Designing a nanobody against a Corynebacterium MBL fold metallo-hydrolase

The target is an MBL fold metallo-hydrolase from Corynebacterium, possibly a single domain of it: MHNRRFNPVLVTSPVRTRSDLFGALANVLYPAERRAPTNLDGLADLLRETRVRRVIVSHWELNDDDSRQLSRVFKDVGVELVR

The starting nanobody, numbered sequentially along its chain, is: QVQLVESGGGLVQAGDSLRLSCAASGRTSGIYAMAWFRQAPGKEREFVAAIIFIDRSTYYADSVRGRFTISKDNAKNTVNLRMNSLKSEDTAIYYCAAILKGVISNLDEEEYYNYWGQGTQVTVSS

The two are predicted to dock like this:
């Protein structure tokens, strides 16, 4: 990668559950043998470890409670969530 | 089911500007990002620029940053590449490409692009 700016992660598939988001992020940011996170703490660890700066989700279909909790995690670790 | 057609290529002098266009047709509502790649004779195809449709964010190869501008027409399924201060090193076939599906972590990787145009030649003479 020759870009002086961080590339975003772009998720084009629908995100209907937390697991959809966790799996999508792990699939492109973790090595193939590393398991996706299963909880919010694991998501925070993924975001810190991989140093992703921006995640863009084209189809955000989560309920309000999950949306609030996930948005809090992104905000806390300093990663932009575009949904 | 998406077709991409590039236009605007040609022969220009070093220092000139040129504007490429990529028209998308078919089921274009499923396009999430578009990019330009280029391939010079005897070289591998390389990333030039990309635009993500949702937030209009743009991304550039270091070799073109500050000289090239990618943009999307709001009312059309057309993405443009304005190329300023052209150099002989910019001589290449320029390809338009589109992302319709996937999870993408590197916009500069060809494997993420589902549809490709046929290319348009840009030649920059000294």

All structures and binding outcomes here come from computation, and none is measured.

1. Y59→K, in the binder's CDR2, is predicted to diminish binding sharply. In the parent, meaning the best design so far, Y59 rests against target P8. With lysine, the calculation finds no reliable binding arrangement. Proline pairs well with an aromatic face, which a flexible, charged chain probably cannot imitate. The parent stays.

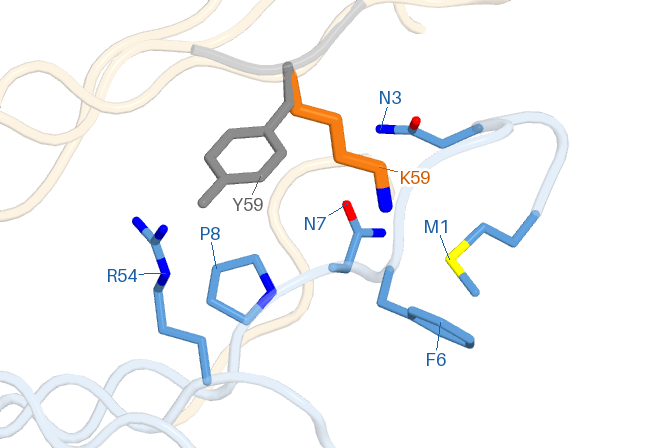
Y59→K, overlaid on the parent's pose near target F6, N7, P8 and R54, with the old side chain gray, the new one orange and target residues blue. In every panel, a dashed line is a polar contact in that particular model; some don't hold up in repeat predictions, and the text doesn't count them.

2. With Y32→S in CDR1, the modelled interface deteriorates greatly. The tyrosine lies against target T12, S58 and H59 and hydrogen-bonds to H59, whereas serine only grazes L10, T12 and S58. It keeps a hydroxyl but seems too short to reach H59. A new contact between binder D55 and target V82 does not compensate, and Y32 is retained.

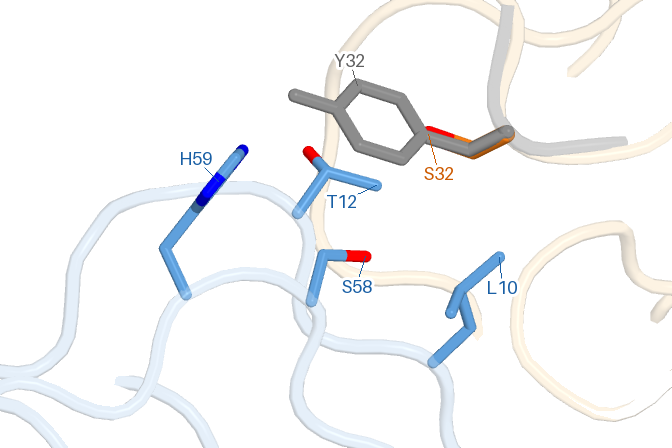
Y32→S beside target L10, T12, S58 and H59.

3. The Y32→F variant is predicted to bind far more weakly. Phenylalanine still meets target T12 and S58 and adds L10, but all contact with H59 goes, even as binder Y59 gains a hydrogen bond to target R54. Since this replacement removes only the hydroxyl, the position appears to need a polar tip as well as a ring. It is discarded.

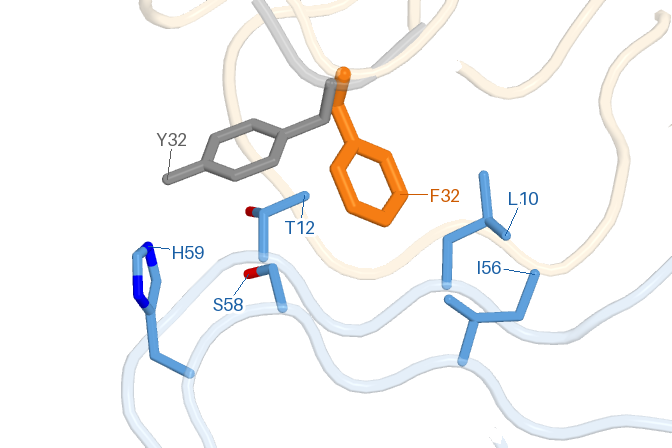
Y32→F among target L10, T12, I56, S58 and H59.

4. I54→L, in CDR2, is predicted to boost binding. Isoleucine contacts target I56 and S58; leucine keeps I56 and exchanges S58 for V82, while binder I52 gains contact with target L10. Moving the branch one carbon outward plausibly fits these nonpolar strand residues better. This variant becomes the parent.

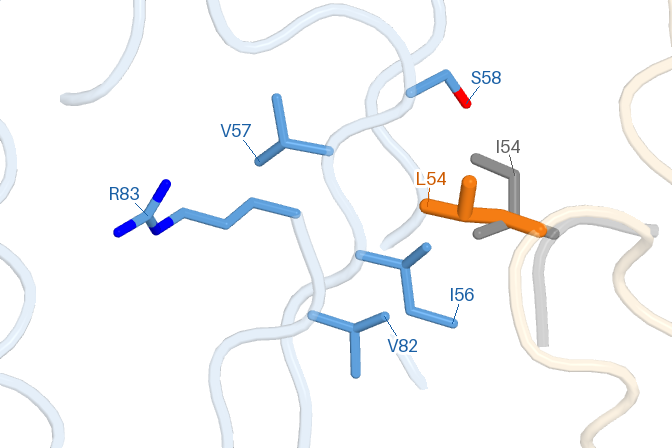
I54→L near target I56, V57, S58, V82 and R83.

5. The calculation favors L100→V in CDR3. Neither residue makes a lasting contact with the target, so the contacts do not explain the gain. An effect on the loop's shape is possible but unproven. V100 is carried forward.

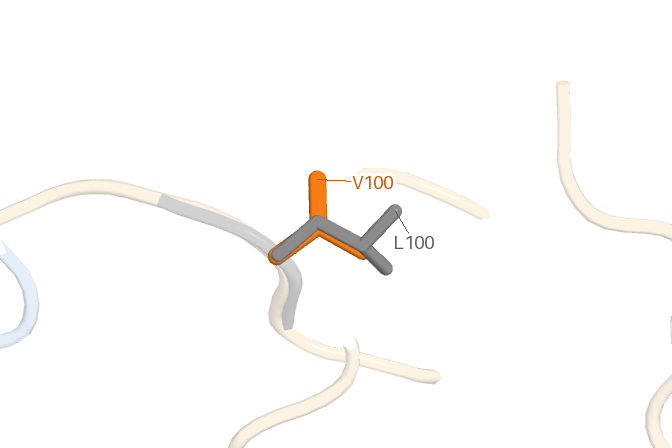
L100→V, with no target residue close enough to draw.

6. Next comes I52→Y in CDR2, which is predicted to bind much worse. The parent's isoleucine nestles against target L10 and I56, and with tyrosine the complex cannot be modelled with confidence. A long, rigid aromatic side chain may not fit this aliphatic patch. The parent is unchanged.

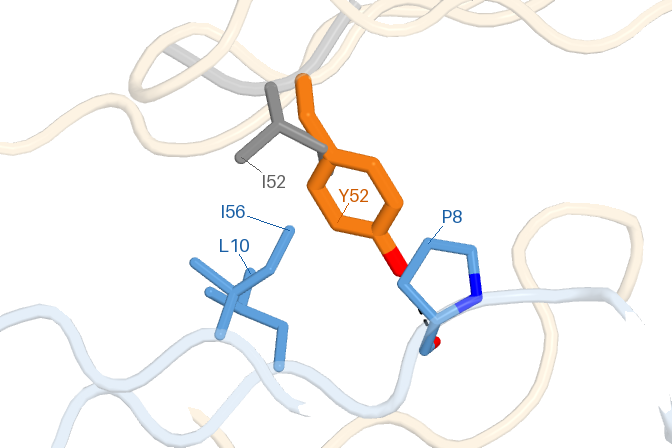
I52→Y beside target P8, L10 and I56.

7. I52→R is strongly disfavored by the calculation. Again, the contacts with target L10 and I56 give way to an uncertain arrangement. Arginine and tyrosine are both larger and more polar than isoleucine, which suggests that this site suits a compact hydrophobic group. I52 remains.

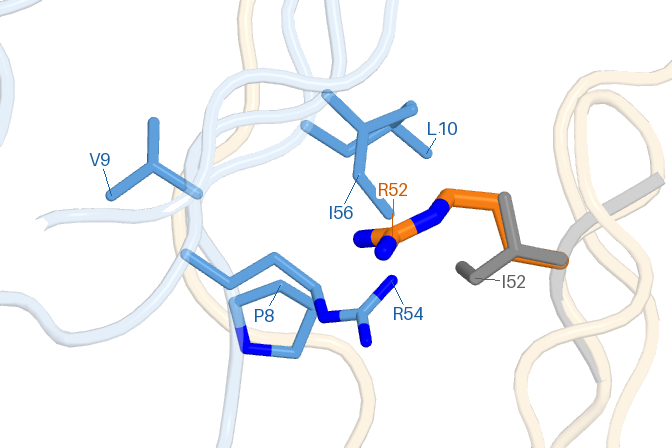
I52→R, overlaid on the parent's pose near target P8, V9, L10, R54 and I56.

8. For G102→H in CDR3, the modelled interface deteriorates severely. Glycine hydrogen-bonds to target T12 through its backbone, including a backbone-to-backbone link. Histidine touches T12 and S13 and bonds to the T12 backbone, but the original pairing is lost. Binder I52, L54 and V103 also lose contact with target L10, I56 and A24, respectively, as though making room for a side chain shifts the binder. Glycine is kept.

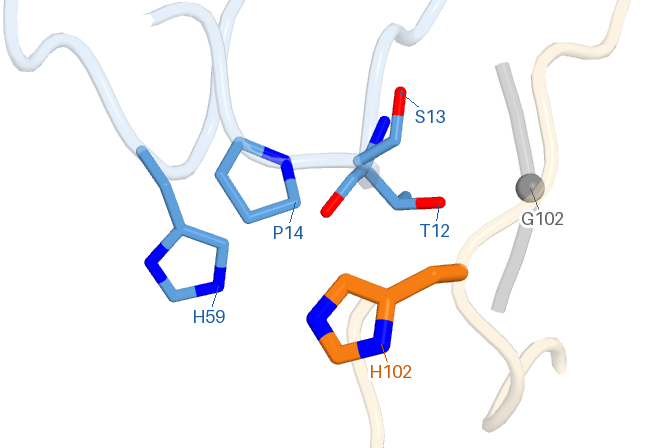
G102→H near target T12, S13, P14 and H59, with the parent overlaid on the new pose.

9. G102→N is predicted to diminish binding greatly. Asparagine merely brushes target T12, without glycine's backbone hydrogen bonds. Although it often substitutes for glycine in turns, here its side chain probably prevents the close approach of the two chains. The variant is dropped.

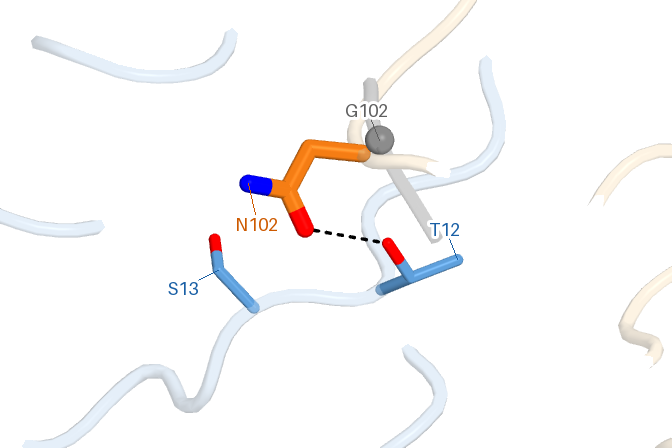
G102→N beside target T12 and S13.

10. Back in CDR1, Y32→H is predicted to bind more weakly. Histidine keeps contact with target T12 and hydrogen-bonds to S58, but no longer engages H59. Its shorter polar ring seems only a partial substitute for tyrosine, though the penalty is milder than with serine or phenylalanine. Y32 stays.

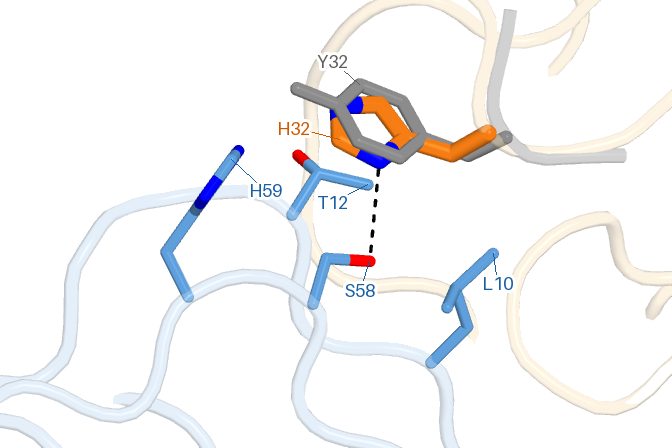
Y32→H among target L10, T12, S58 and H59.

11. N106→K, in CDR3, leaves predicted binding about the same. Asparagine hydrogen-bonds to target N7, which lysine scarcely reaches. That bond evidently contributes little, perhaps because water can satisfy these polar groups equally well. With no gain, the parent stands.

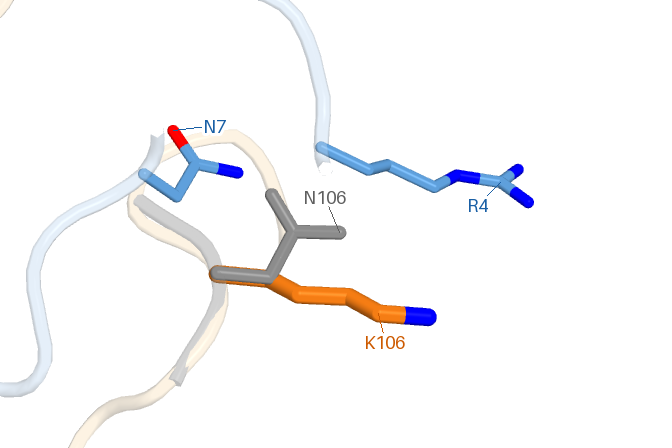
N106→K near target R4 and N7.

12. The Y59→V variant is predicted to bind worse. Valine makes only glancing contact with target F6, N7 and P8, although binder I52 now reaches P8. Being nonpolar is apparently not enough: like lysine, valine lacks the broad face that tyrosine presents to the proline. The replacement is not adopted.

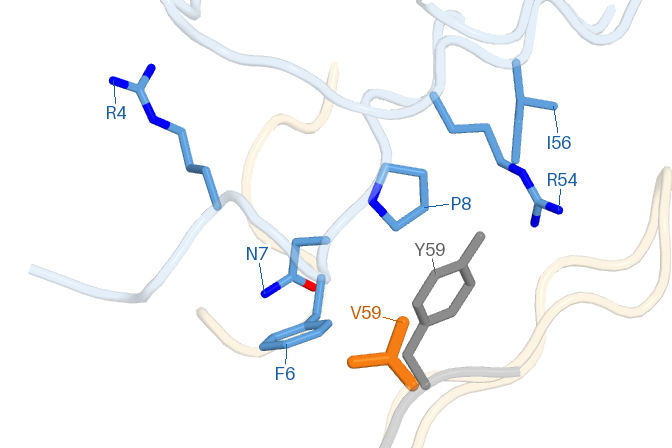
Y59→V near target R4, F6, N7, P8, R54 and I56.

13. With S105→P in CDR3, the modelled interface improves. Both residues lie against V28 in a target helix, so no new partner accounts for the change. Proline offers a more hydrophobic surface and restricts the backbone, and either could help the loop settle against valine. This variant is the new parent.

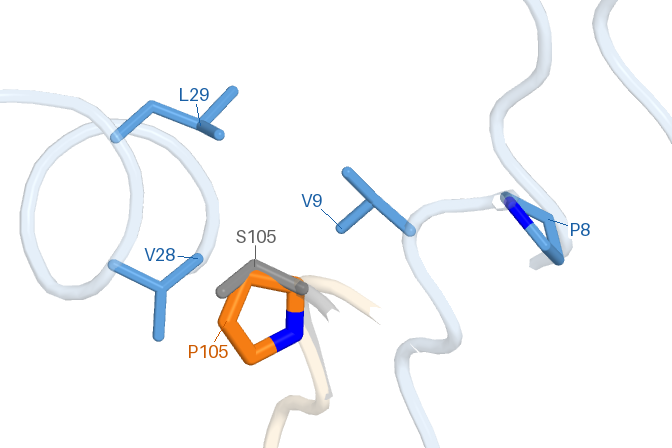
S105→P near target P8, V9, V28 and L29.

14. G102→A is predicted to bind far more weakly. In place of glycine's backbone pairing with target T12, no dependable arrangement emerges, although only a methyl group is added. Together with histidine and asparagine, this suggests that the position has no room for a side chain or needs backbone angles that suit only glycine. G102 remains.

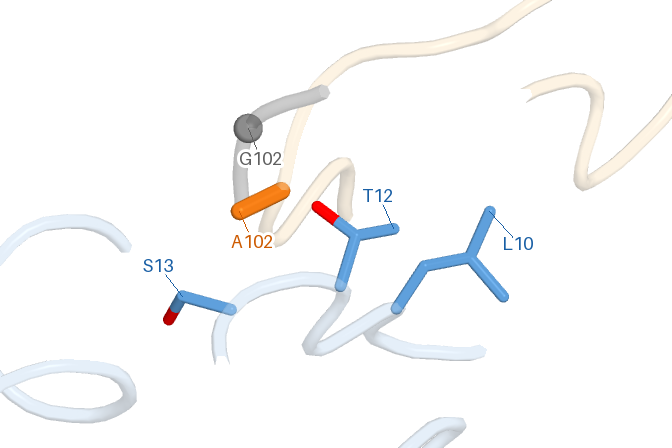
G102→A beside target L10, T12 and S13.

15. The calculation heavily disfavors I104→T in CDR3. Isoleucine both pairs with the backbone of target L10 and presses against that residue. Threonine preserves the hydrogen bond but loses the nonpolar contact, and binder I52 loses L10 too. Backbone pairing alone thus seems insufficient without hydrophobic cover for this leucine. Isoleucine is retained.

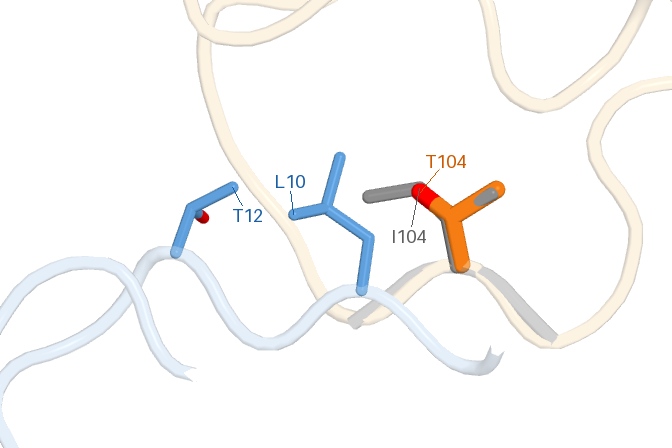
I104→T beside target L10 and T12.

16. Y32→T is predicted to diminish binding. Of tyrosine's target partners, threonine keeps only T12, while binder I99 picks up L10. Every replacement tried at position 32 loses H59, a likely shared cause, but the contacts do not explain why threonine costs less than phenylalanine. The parent is kept.

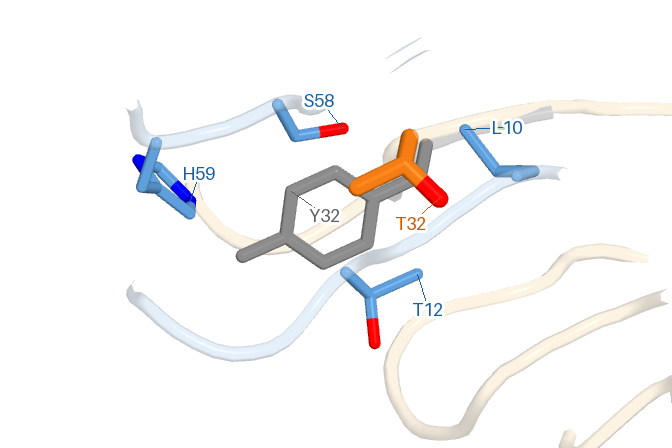
Y32→T among target L10, T12, S58 and H59.

17. D55→Y, in CDR2, is predicted to bind much worse. The aspartate, which forms a salt bridge with target R54 in the starting design, lies against V82 in this parent. Tyrosine also touches V82, but binder I52 loses target L10 and binder L54 loses target I56. The bulky ring may pry CDR2 away from its hydrophobic patch. D55 stays.

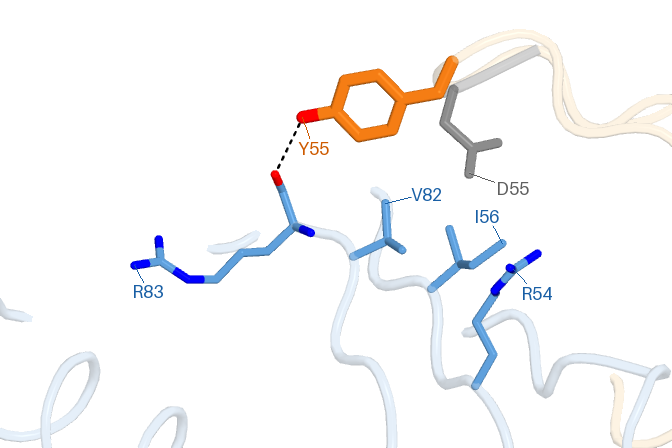
D55→Y near target R54, I56, V82 and R83.

18. With Y59→R, the modelled interface deteriorates drastically. In this parent, tyrosine covers target P8 and hydrogen-bonds to R54; arginine yields no trustworthy complex. Both basic replacements fare worse than valine, suggesting that positive charge near target R54 adds to the cost of losing the ring. The variant is set aside.

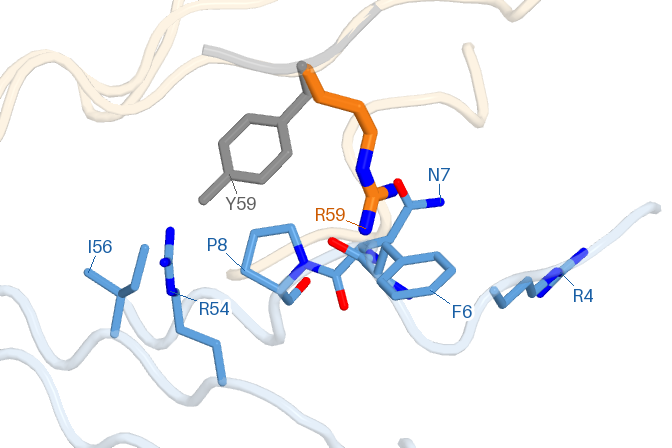
Y59→R, overlaid on the parent's pose near target R4, F6, N7, P8, R54 and I56.

The best design overall is variant 13, which combines I54→L, L100→V and S105→P. Its interface is modelled with confidence, and it is predicted to bind far more tightly than the starting nanobody.

Its sequence is: QVQLVESGGGLVQAGDSLRLSCAASGRTSGIYAMAWFRQAPGKEREFVAAIIFLDRSTYYADSVRGRFTISKDNAKNTVNLRMNSLKSEDTAIYYCAAIVKGVIPNLDEEEYYNYWGQGTQVTVSS

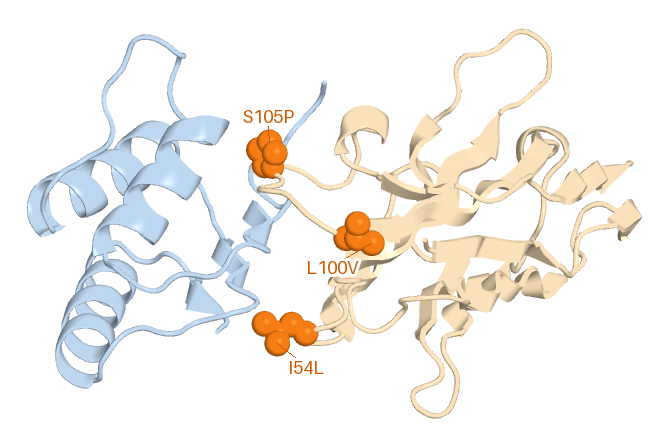
The final complex, with the target pale blue, the binder pale orange and the side chains that differ from the start as orange spheres.

For this target, the predictions favor a CDR3 whose backbone pairs with target L10 and T12, using glycine at binder position 102 and hydrophobic isoleucine at 104. Binder P105 is preferred to serine against target V28, and valine to leucine at 100, despite making no steady contact. Binder V103 meets target V11, A24 and V28, L107 meets P8, and E109 forms a salt bridge with R4, though these positions are untested. Position 106 tolerates lysine.

In CDR2, the predictions favor aliphatic side chains against target I56: isoleucine at 52, which also covers L10, and leucine at 54, which also touches R83 in the final model. Tyrosine is preferred on both flanks, with binder Y32 reaching target H59 and binder Y59 engaging P8 and R54. They argue against any side chain at binder position 102, a small polar residue at 104, large polar groups at 52, a bulky ring at 55, positive charge at 59 and the loss of either flanking tyrosine.